# Nanobody mutations at the interface with an ABM domain-containing protein

The target was an ABM domain-containing protein from Nocardioidaceae.

Target sequence: MRVSGDPRAVEAFDAATLQGVADRGKAAGAIRHRFFTNGGEVLVIDEWPDRESFQAFFESETDIANVMAAAGATSPPTIEFWDRMDVSESINWD

Starting nanobody, numbered sequentially along the chain: QVQLVESGGGLVQAGGSLRLSCAASGSIFRIKIMGWYRQAPGKQRELVAVITPDGVTNYADSVEGRSTISSDNAKNTVYLQLSSLKPEDTAVYYCNAWVPLLSGDIHFKDYWGQGTQVTVSS

A model of the two together, with the target as the first chain:
């Protein structure tokens, strides 16, 4: 998901509210959730088991709209779905 | 489908005030964000203000302190109160709504009104 907005406004948004969204997402089936920026956009990269689980969560969640408004988003988010490749390497050692 | 109808524009002297209204109709219960944008002649359309159903707002720097966005959810109407108007506020003002599409893939769609002219004379 890509949003035109101020990444500083997202970082400064109420942490309890952001954590609540993330927790509800995990309970709804989210596998991974991370924020990135290029300075003028916020990029959220998620992993979900299927599109339907994400769509149901995204439509039900009201605080995502509150975060986008606070970030000064000028257009609706762009959402792209990519299939996970089975590549036999990883650098994540958590 | 969402339909947006703006009203309340007109000619006003500098230092005056206007209240713009945007009435939403159709499948409005899925609206996630509503807002006001403006476009002056020869300029790109710019954000003025946005509001969420929970009342979270954001304002462009150019109108902060001189504008208030509000909603009447019972009437499905969003208002923009403009005060201390300047000639540079002259533009067509557009209402906008962000709505998730109901079909297969989740996408937001922009819905736009036809616009209302605000003209501020010096």
């Amino acid at each position: 998901m890509r949003v035109s907005g101020d990444p500083r406004a997202v970082e400064a948004f109420d942490a309890a509210t952001l954590q609540g969204v993330a927790d509800r997402g995990k309970a709804a089936g989210a596998i991974r959730h991370r924020f990135f920026t290029n300075g003028g956009e916020v990029l959220v990269i998620d992993e979900w088991p299927d599109r339907e689980s994400f769509q149901a969560f995204f439509e039900s969640e009201t605080d995502i709209a509150n975060v986008m408004a606070a970030a000064g988003a000028t257009s609706p988010p762009t959402i792209e779905f990519w299939d996970r490749m089975d590549v036999s390497e990883s650098i994540n050692w958590d | 489908q969402v339909q947006l109808v703006e009203s309340g524009g007109g000619l006003v002297q500098a230092g005056g005030s206007l209240r713009l209204s945007c009435a939403a109709s159709g499948s409005i219960f899925r609206i996630k964000i509503m807002g006001w944008y403006r476009q002056a002649p020869g300029k790109q359309r710019e954000l003025v203000a946005v509001i969420t159903p929970d009342g979270v707002t954001n304002y462009a720097d150019s109108v902060e302190g001189r504008s208030t966005i509000s909603s009447d959810n019972a009437k499905n109407t969003v208002y923009l109160q403009l005060s201390s108007l300047k000639p540079e506020d002259t533009a067509v003002y557009y209402c906008n709504a962000w709505v998730p599409l109901l079909s297969g893939d989740i996408h937001f769609k922009d819905y736009w009104g036809q616009g209302t002219q605000v003209t501020v004379s010096s």

All structures and binding effects here were computed, and none was checked by experiment.

## Round 1: D110K

D110K reversed the charge of a binder CDR3 residue that rested against target P76. So here's the deal with this variant: it was predicted to bind about as well as the starting design.

K110 still lay against P76, although binder I33 lost target A65 and binder W98 lost target P77. Proline has no charge to pair with, which may explain the tolerance. The starting design remained the current lead.

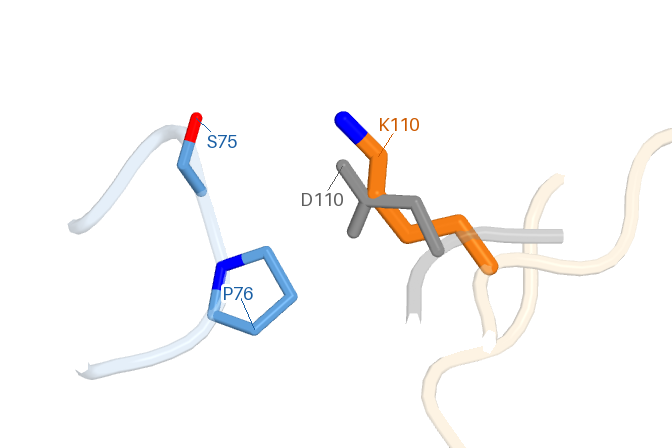
D110K beside target S75 and P76, with the old side chain in gray, the new one in orange and target residues in blue. Only one of the repeated predictions is pictured each time, with dashes for its possible hydrogen bonds; the text goes by what most predictions agree on, which may be fewer bonds.

## Round 2: N58V

N58V replaced a CDR2 asparagine that hydrogen-bonded to the backbone of target A69 and A70. Against the current lead, the computed outcome was strongly negative for binding.

The variant could not be placed reliably on the target, so its contacts were unknown. Valine's side chain cannot form hydrogen bonds, and the likely cost was the loss of that grip on the end of the target helix.

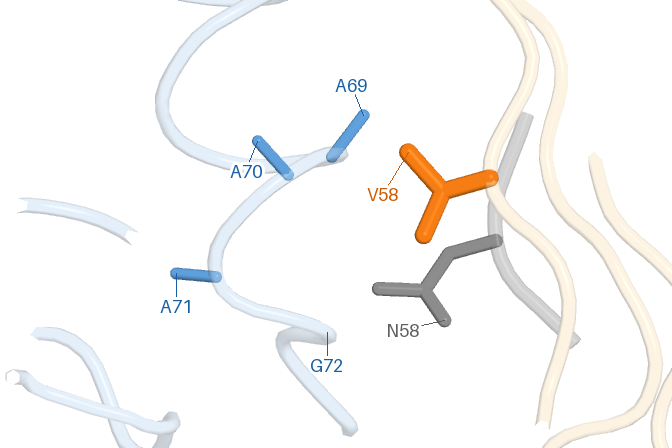
N58V with target A69, A70, A71 and G72.

## Round 3: D105T+I106D

D105T+I106D changed two CDR3 neighbors: D105 formed a salt bridge with target R51, and I106 nestled against target F54, Q55 and F81. Carrying both mutations, the binder formed a predicted interaction that roughly matched the current lead's.

T105 only grazed R51, and D106 only grazed target I79 and F81, while binder Y37 gained packing against target T74. Giving up a salt bridge and a hydrophobic contact so cheaply suggested that this stretch of loop contributed little.

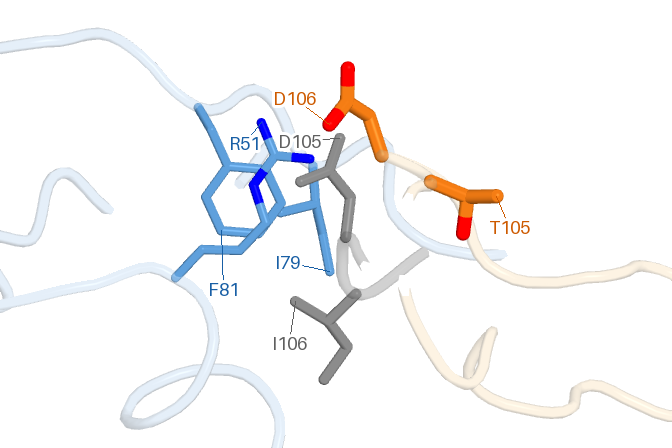
D105T+I106D with target R51, I79 and F81, the old binder overlaid on the new pose.

## Round 4: L101N+D105T

L101N+D105T altered CDR3 at L101, which had no consistent target contact, and at D105, the partner of target R51. What the pair did, basically, was leave predicted binding about where it was.

Neither new residue held on to the target. The salt bridge again looked dispensable, perhaps because water competes well for charged groups at a protein surface.

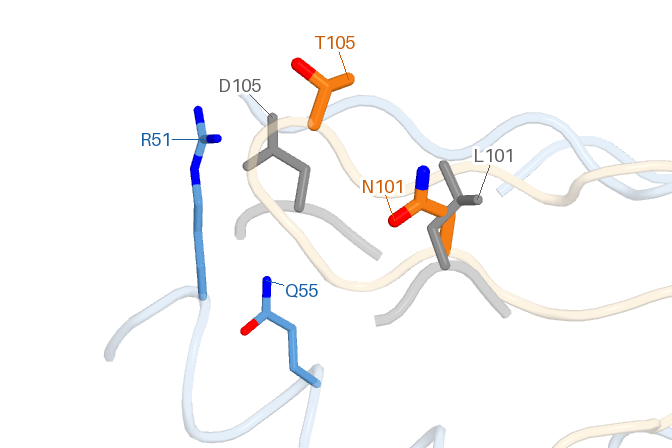
L101N+D105T with target R51 and Q55.

## Round 5: I106S

I106S put a small polar residue where the CDR3 isoleucine met target F54, Q55 and F81. The deal with this one: it was expected to bind about the same as the current lead.

S106 made no lasting contact, and the bridge from binder D105 to target R51 disappeared too. As in round 3, the rest of the interface was apparently enough to hold the complex.

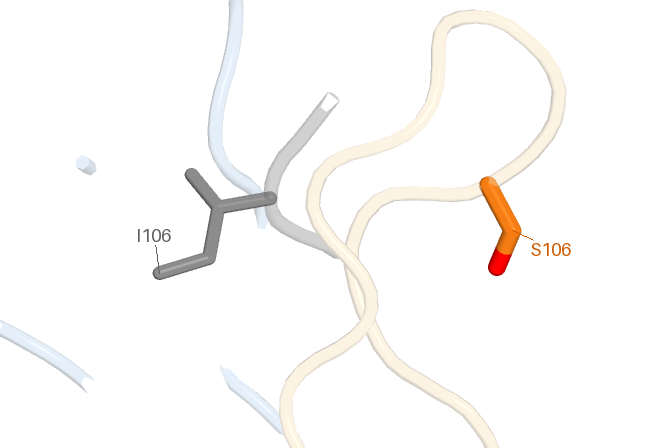
I106S, with the old binder overlaid on the new pose and no target residue near enough to draw.

## Round 6: V56T

V56T swapped a methyl group for a hydroxyl on a CDR2 residue that leaned on target N66. Compared with the current lead, the computed result was negative for binding.

No dependable bound arrangement emerged. Since threonine and valine are nearly the same shape, polarity was the likelier problem: a hydroxyl is costly to bury unless it finds a partner.

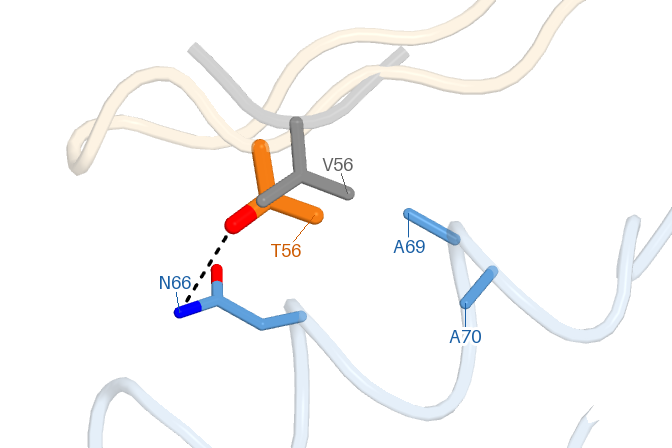
V56T with target N66, A69 and A70.

## Round 7: D105G+H107N

D105G+H107N removed the CDR3 side chain paired with target R51 and replaced a histidine that just brushed target I79. With these mutations, the modeled interaction was about as strong as the current lead's.

G105 had no stable contact, while N107 hydrogen-bonded to the backbone of I79. The new bond may have offset a small loss, or neither change mattered much.

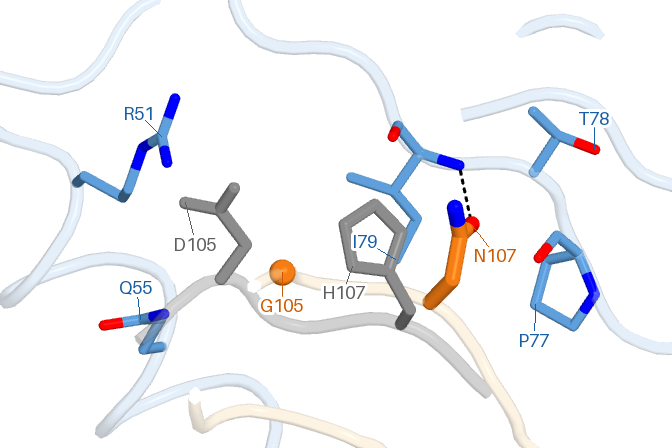
D105G+H107N with target R51, Q55, P77, T78 and I79.

## Round 8: L101V+D110E

L101V+D110E shortened CDR3 residue 101, which had no regular partner, and lengthened the acidic residue lying against target P76. What this combination did, basically, was boost predicted binding, and it became the current lead.

V101 still had no firm contact, E110 stayed on P76, and binder W98 lost target P77. These contacts did not explain the gain, and neither mutation was tested alone.

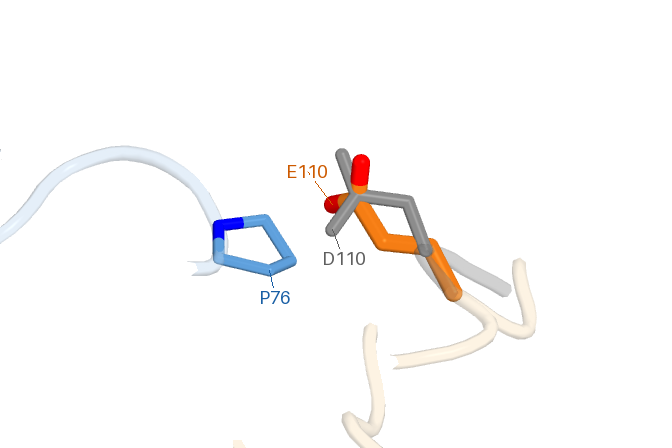
D110E beside target P76.

## Round 9: F108L

F108L trimmed a CDR3 residue seated in the hydrophobic patch formed by target F58, M68, P76 and P77. Here's how that went: the variant was predicted to bind better, so F108L joined L101V+D110E in the current lead.

L108 kept F58, P76 and P77 but let go of M68, and binder K32 gained a hydrogen bond to the backbone of target E61. Leucine is smaller but still greasy, so it may have let the binder settle more comfortably.

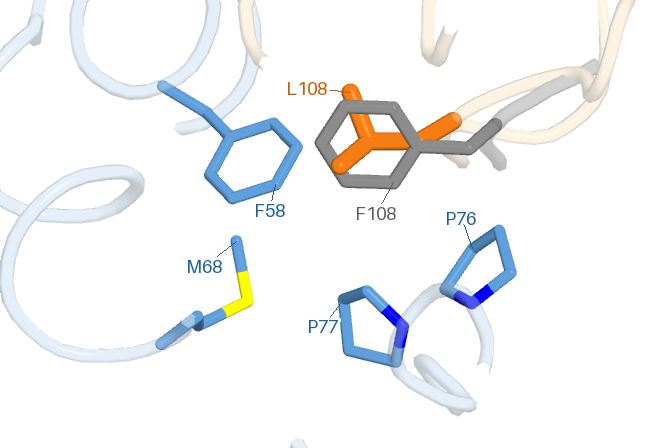
F108L among target F58, M68, P76 and P77.

## Round 10: L108W

L108W put the largest aromatic side chain where leucine touched target F58, P76 and P77. Set against the current lead, it came out negative for computed binding.

W108 kept those partners and reached target M68, but the bond from binder K32 to target E61 was lost. Both aromatics tried here touched more of the patch than leucine yet fared worse, suggesting that fit mattered more than reach.

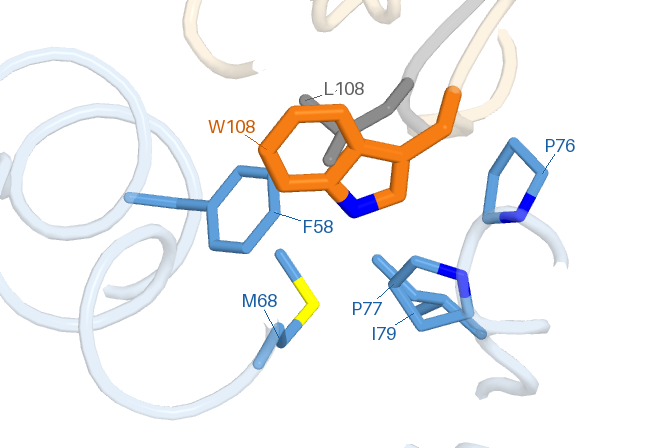
L108W among target F58, M68, P76, P77 and I79.

## Round 11: T52S

T52S removed a methyl group from a CDR2 residue that sat against target A65 and N66 and hydrogen-bonded to the latter. Carrying serine, the binder formed a weaker predicted interaction than the current lead.

S52 retained those contacts, but others shifted. Binder N58 lost its bond to the target A69 backbone and binder W98 lost target M68, while binder V56 picked up target A69 and A70, and N58 met target G72. The methyl may have helped hold CDR2 in position on the helix.

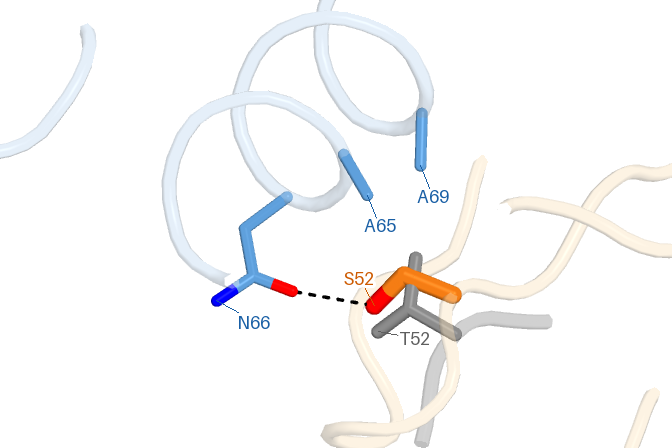
T52S with target A65, N66 and A69.

## Round 12: V101E

V101E added a negative charge at a CDR3 position that only skimmed target Q55. Basically, it left expected binding about as it was, and the current lead kept its valine.

E101 found no steady partner. It probably faced solvent, where a charge is easily accommodated.

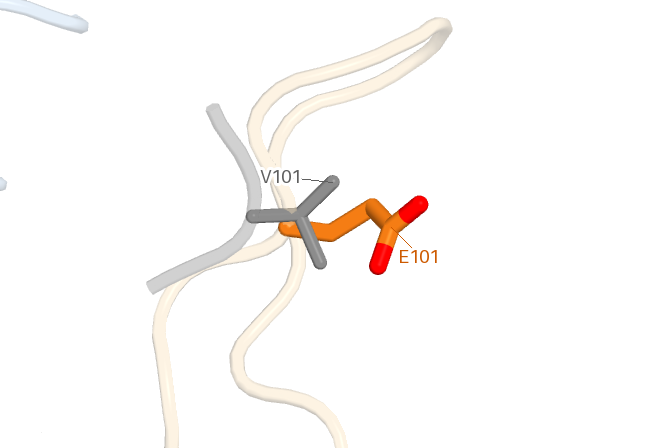
V101E, with no target residue close enough to show.

## Round 13: V56Y

V56Y placed a large aromatic residue at the CDR2 position resting on target N66. The story with this variant: it was predicted to bind worse than the current lead.

Y56 spread across target F13, N66, A69 and A70. Binder D54 gained a hydrogen bond to target T62 but stopped packing against N66, and binder N58 lost its bond to the A70 backbone. The ring probably displaced its neighbors. Together with V56T, this pointed to a preference for a compact, nonpolar side chain.

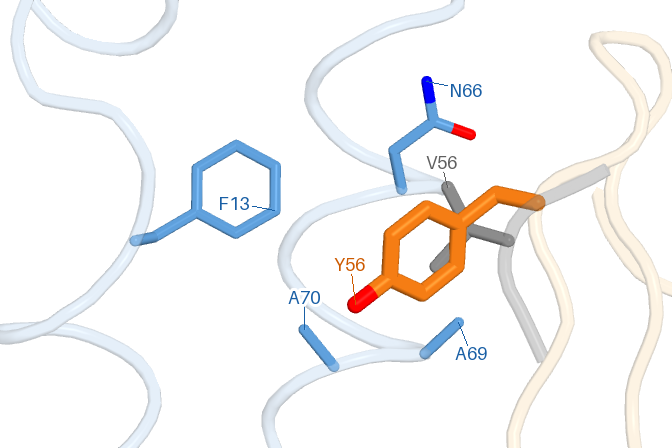
V56Y with target F13, N66, A69 and A70.

## Round 14: I106D+L108F

I106D+L108F changed two CDR3 residues: I106, then touching target R51, F54, Q55 and F81, and L108, touching target F58, P76 and P77. Versus the current lead, the computed effect on binding was negative.

D106 made no persistent contact and F108 regained target M68, while binder N58 met target G72 and binder H107 met target F81. Undoing F108L was the likelier cause, since aspartate at 106 had been tolerated in round 3, though it could have cost more in this background.

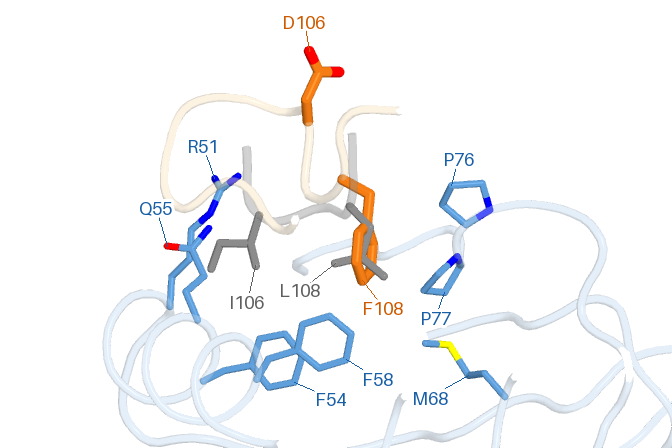
I106D+L108F with target R51, F54, Q55, F58, M68, P76 and P77.

## Round 15: D105P+L108W

D105P+L108W replaced the CDR3 aspartate, by then only lightly touching target R51, and the leucine on target F58, P76 and P77. With this pair, the binder's modeled interaction was weaker than the current lead's.

P105 had no regular contact. W108 added target M68, while binder W98 lost M68 and binder K32 lost its bond to target E61. Tryptophan alone had hurt in round 10, so its bulk could account for the result, leaving the proline's effect unclear.

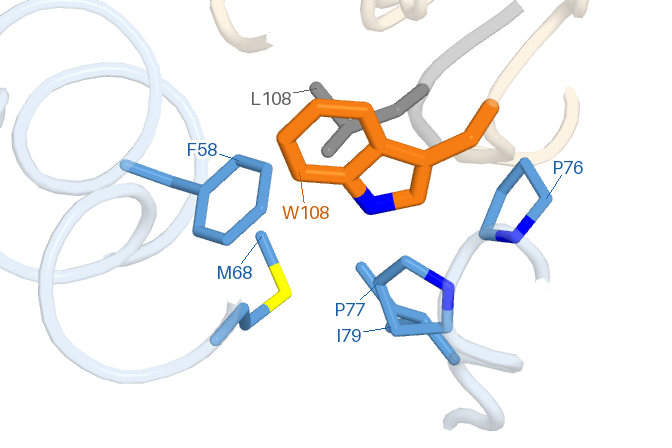
L108W with target F58, M68, P76, P77 and I79.

## Round 16: P100N+V101L

P100N+V101L replaced a CDR3 proline lying against target E59 and restored leucine where valine brushed target Q55. What they did, in short, was leave predicted binding roughly unchanged, and neither was kept.

Neither new residue engaged the target consistently. Binder F29 gained packing against E59, and binder R30 bonded to its backbone, while binder D54 bonded to target T62. In exchange, binder K32 lost its bond to target E61, and target T74 lost a hydrogen bond from binder Y37 and packing from binder L47. The gains and losses may have canceled.

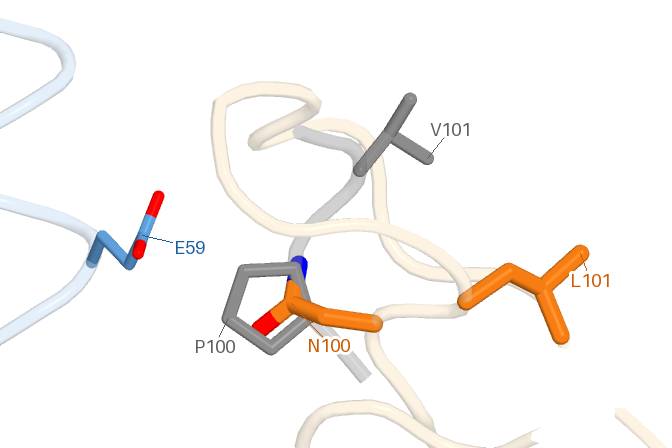
P100N+V101L beside target E59.

## Round 17: P100L

P100L put leucine in place of the same proline next to target E59. So here's the deal with P100L: it was predicted to bind better, and it became the current lead.

L100 kept E59 and also reached target F58. Binder D54 gained a hydrogen bond to target T62, binder D105 packed against target F81, and the backbone of binder I106 bonded to target Q55. Extra hydrophobic cover for F58 seemed a better explanation than simply freeing the backbone, since the asparagine variant had also removed the proline without a gain, albeit alongside V101L.

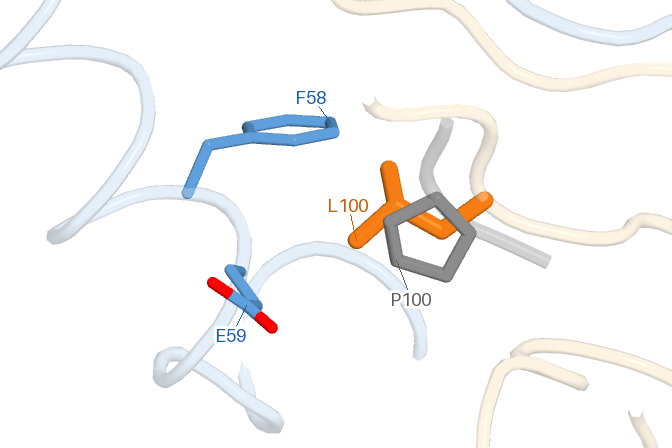
P100L with target F58 and E59.

## The overall best design

The best design was P100L+L101V+F108L+D110E. It was predicted to bind far better than the start, with moderate confidence in the modeled interface.

Final sequence: QVQLVESGGGLVQAGGSLRLSCAASGSIFRIKIMGWYRQAPGKQRELVAVITPDGVTNYADSVEGRSTISSDNAKNTVYLQLSSLKPEDTAVYYCNAWVLVLSGDIHLKEYWGQGTQVTVSS

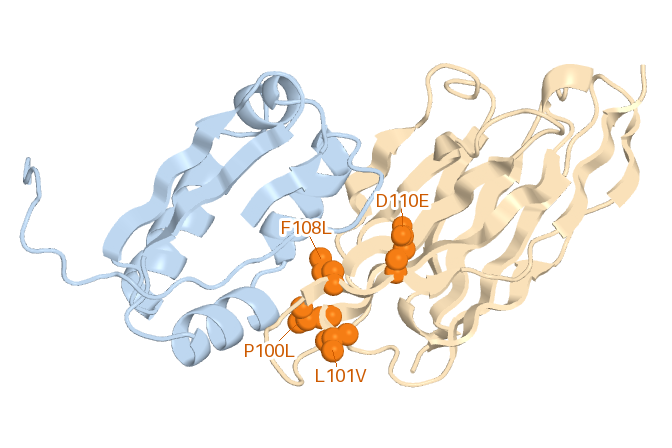
The whole final complex, with the target in pale blue, the binder in pale orange and side chains that differ from the start as orange spheres.

## What this target wants from a binder

The predictions favored a precise CDR2 fit along the target helix from A65 to A70. That meant binder N58 for backbone hydrogen bonds, T52 with both its hydroxyl and its methyl, and a compact, nonpolar V56 against target N66. Every substitution tried at these positions lowered predicted binding, N58V most of all.

In CDR3, the models favored medium-sized aliphatic side chains around target F58, namely leucine at binder positions 100 and 108. Glutamate at 110, beside target P76, was favored in combination with V101. Binder positions 101, 105, 106 and 107 accepted polar replacements in at least some backgrounds, and the salt bridge to target R51 appeared optional.

Binder R30 and K32 held target E59, binder Y37 held target T74, and binder W98 covered target M68 and the loop from A73 to P76. None was mutated, so their importance was untested.

The predictions argued against aromatic bulk at binder positions 56 and 108, a hydroxyl at 56, trimming 52 to serine, and removing the hydrogen-bonding side chain at 58. At both 56 and 108, they preferred the smaller hydrophobic residue even though the larger one touched more of the target.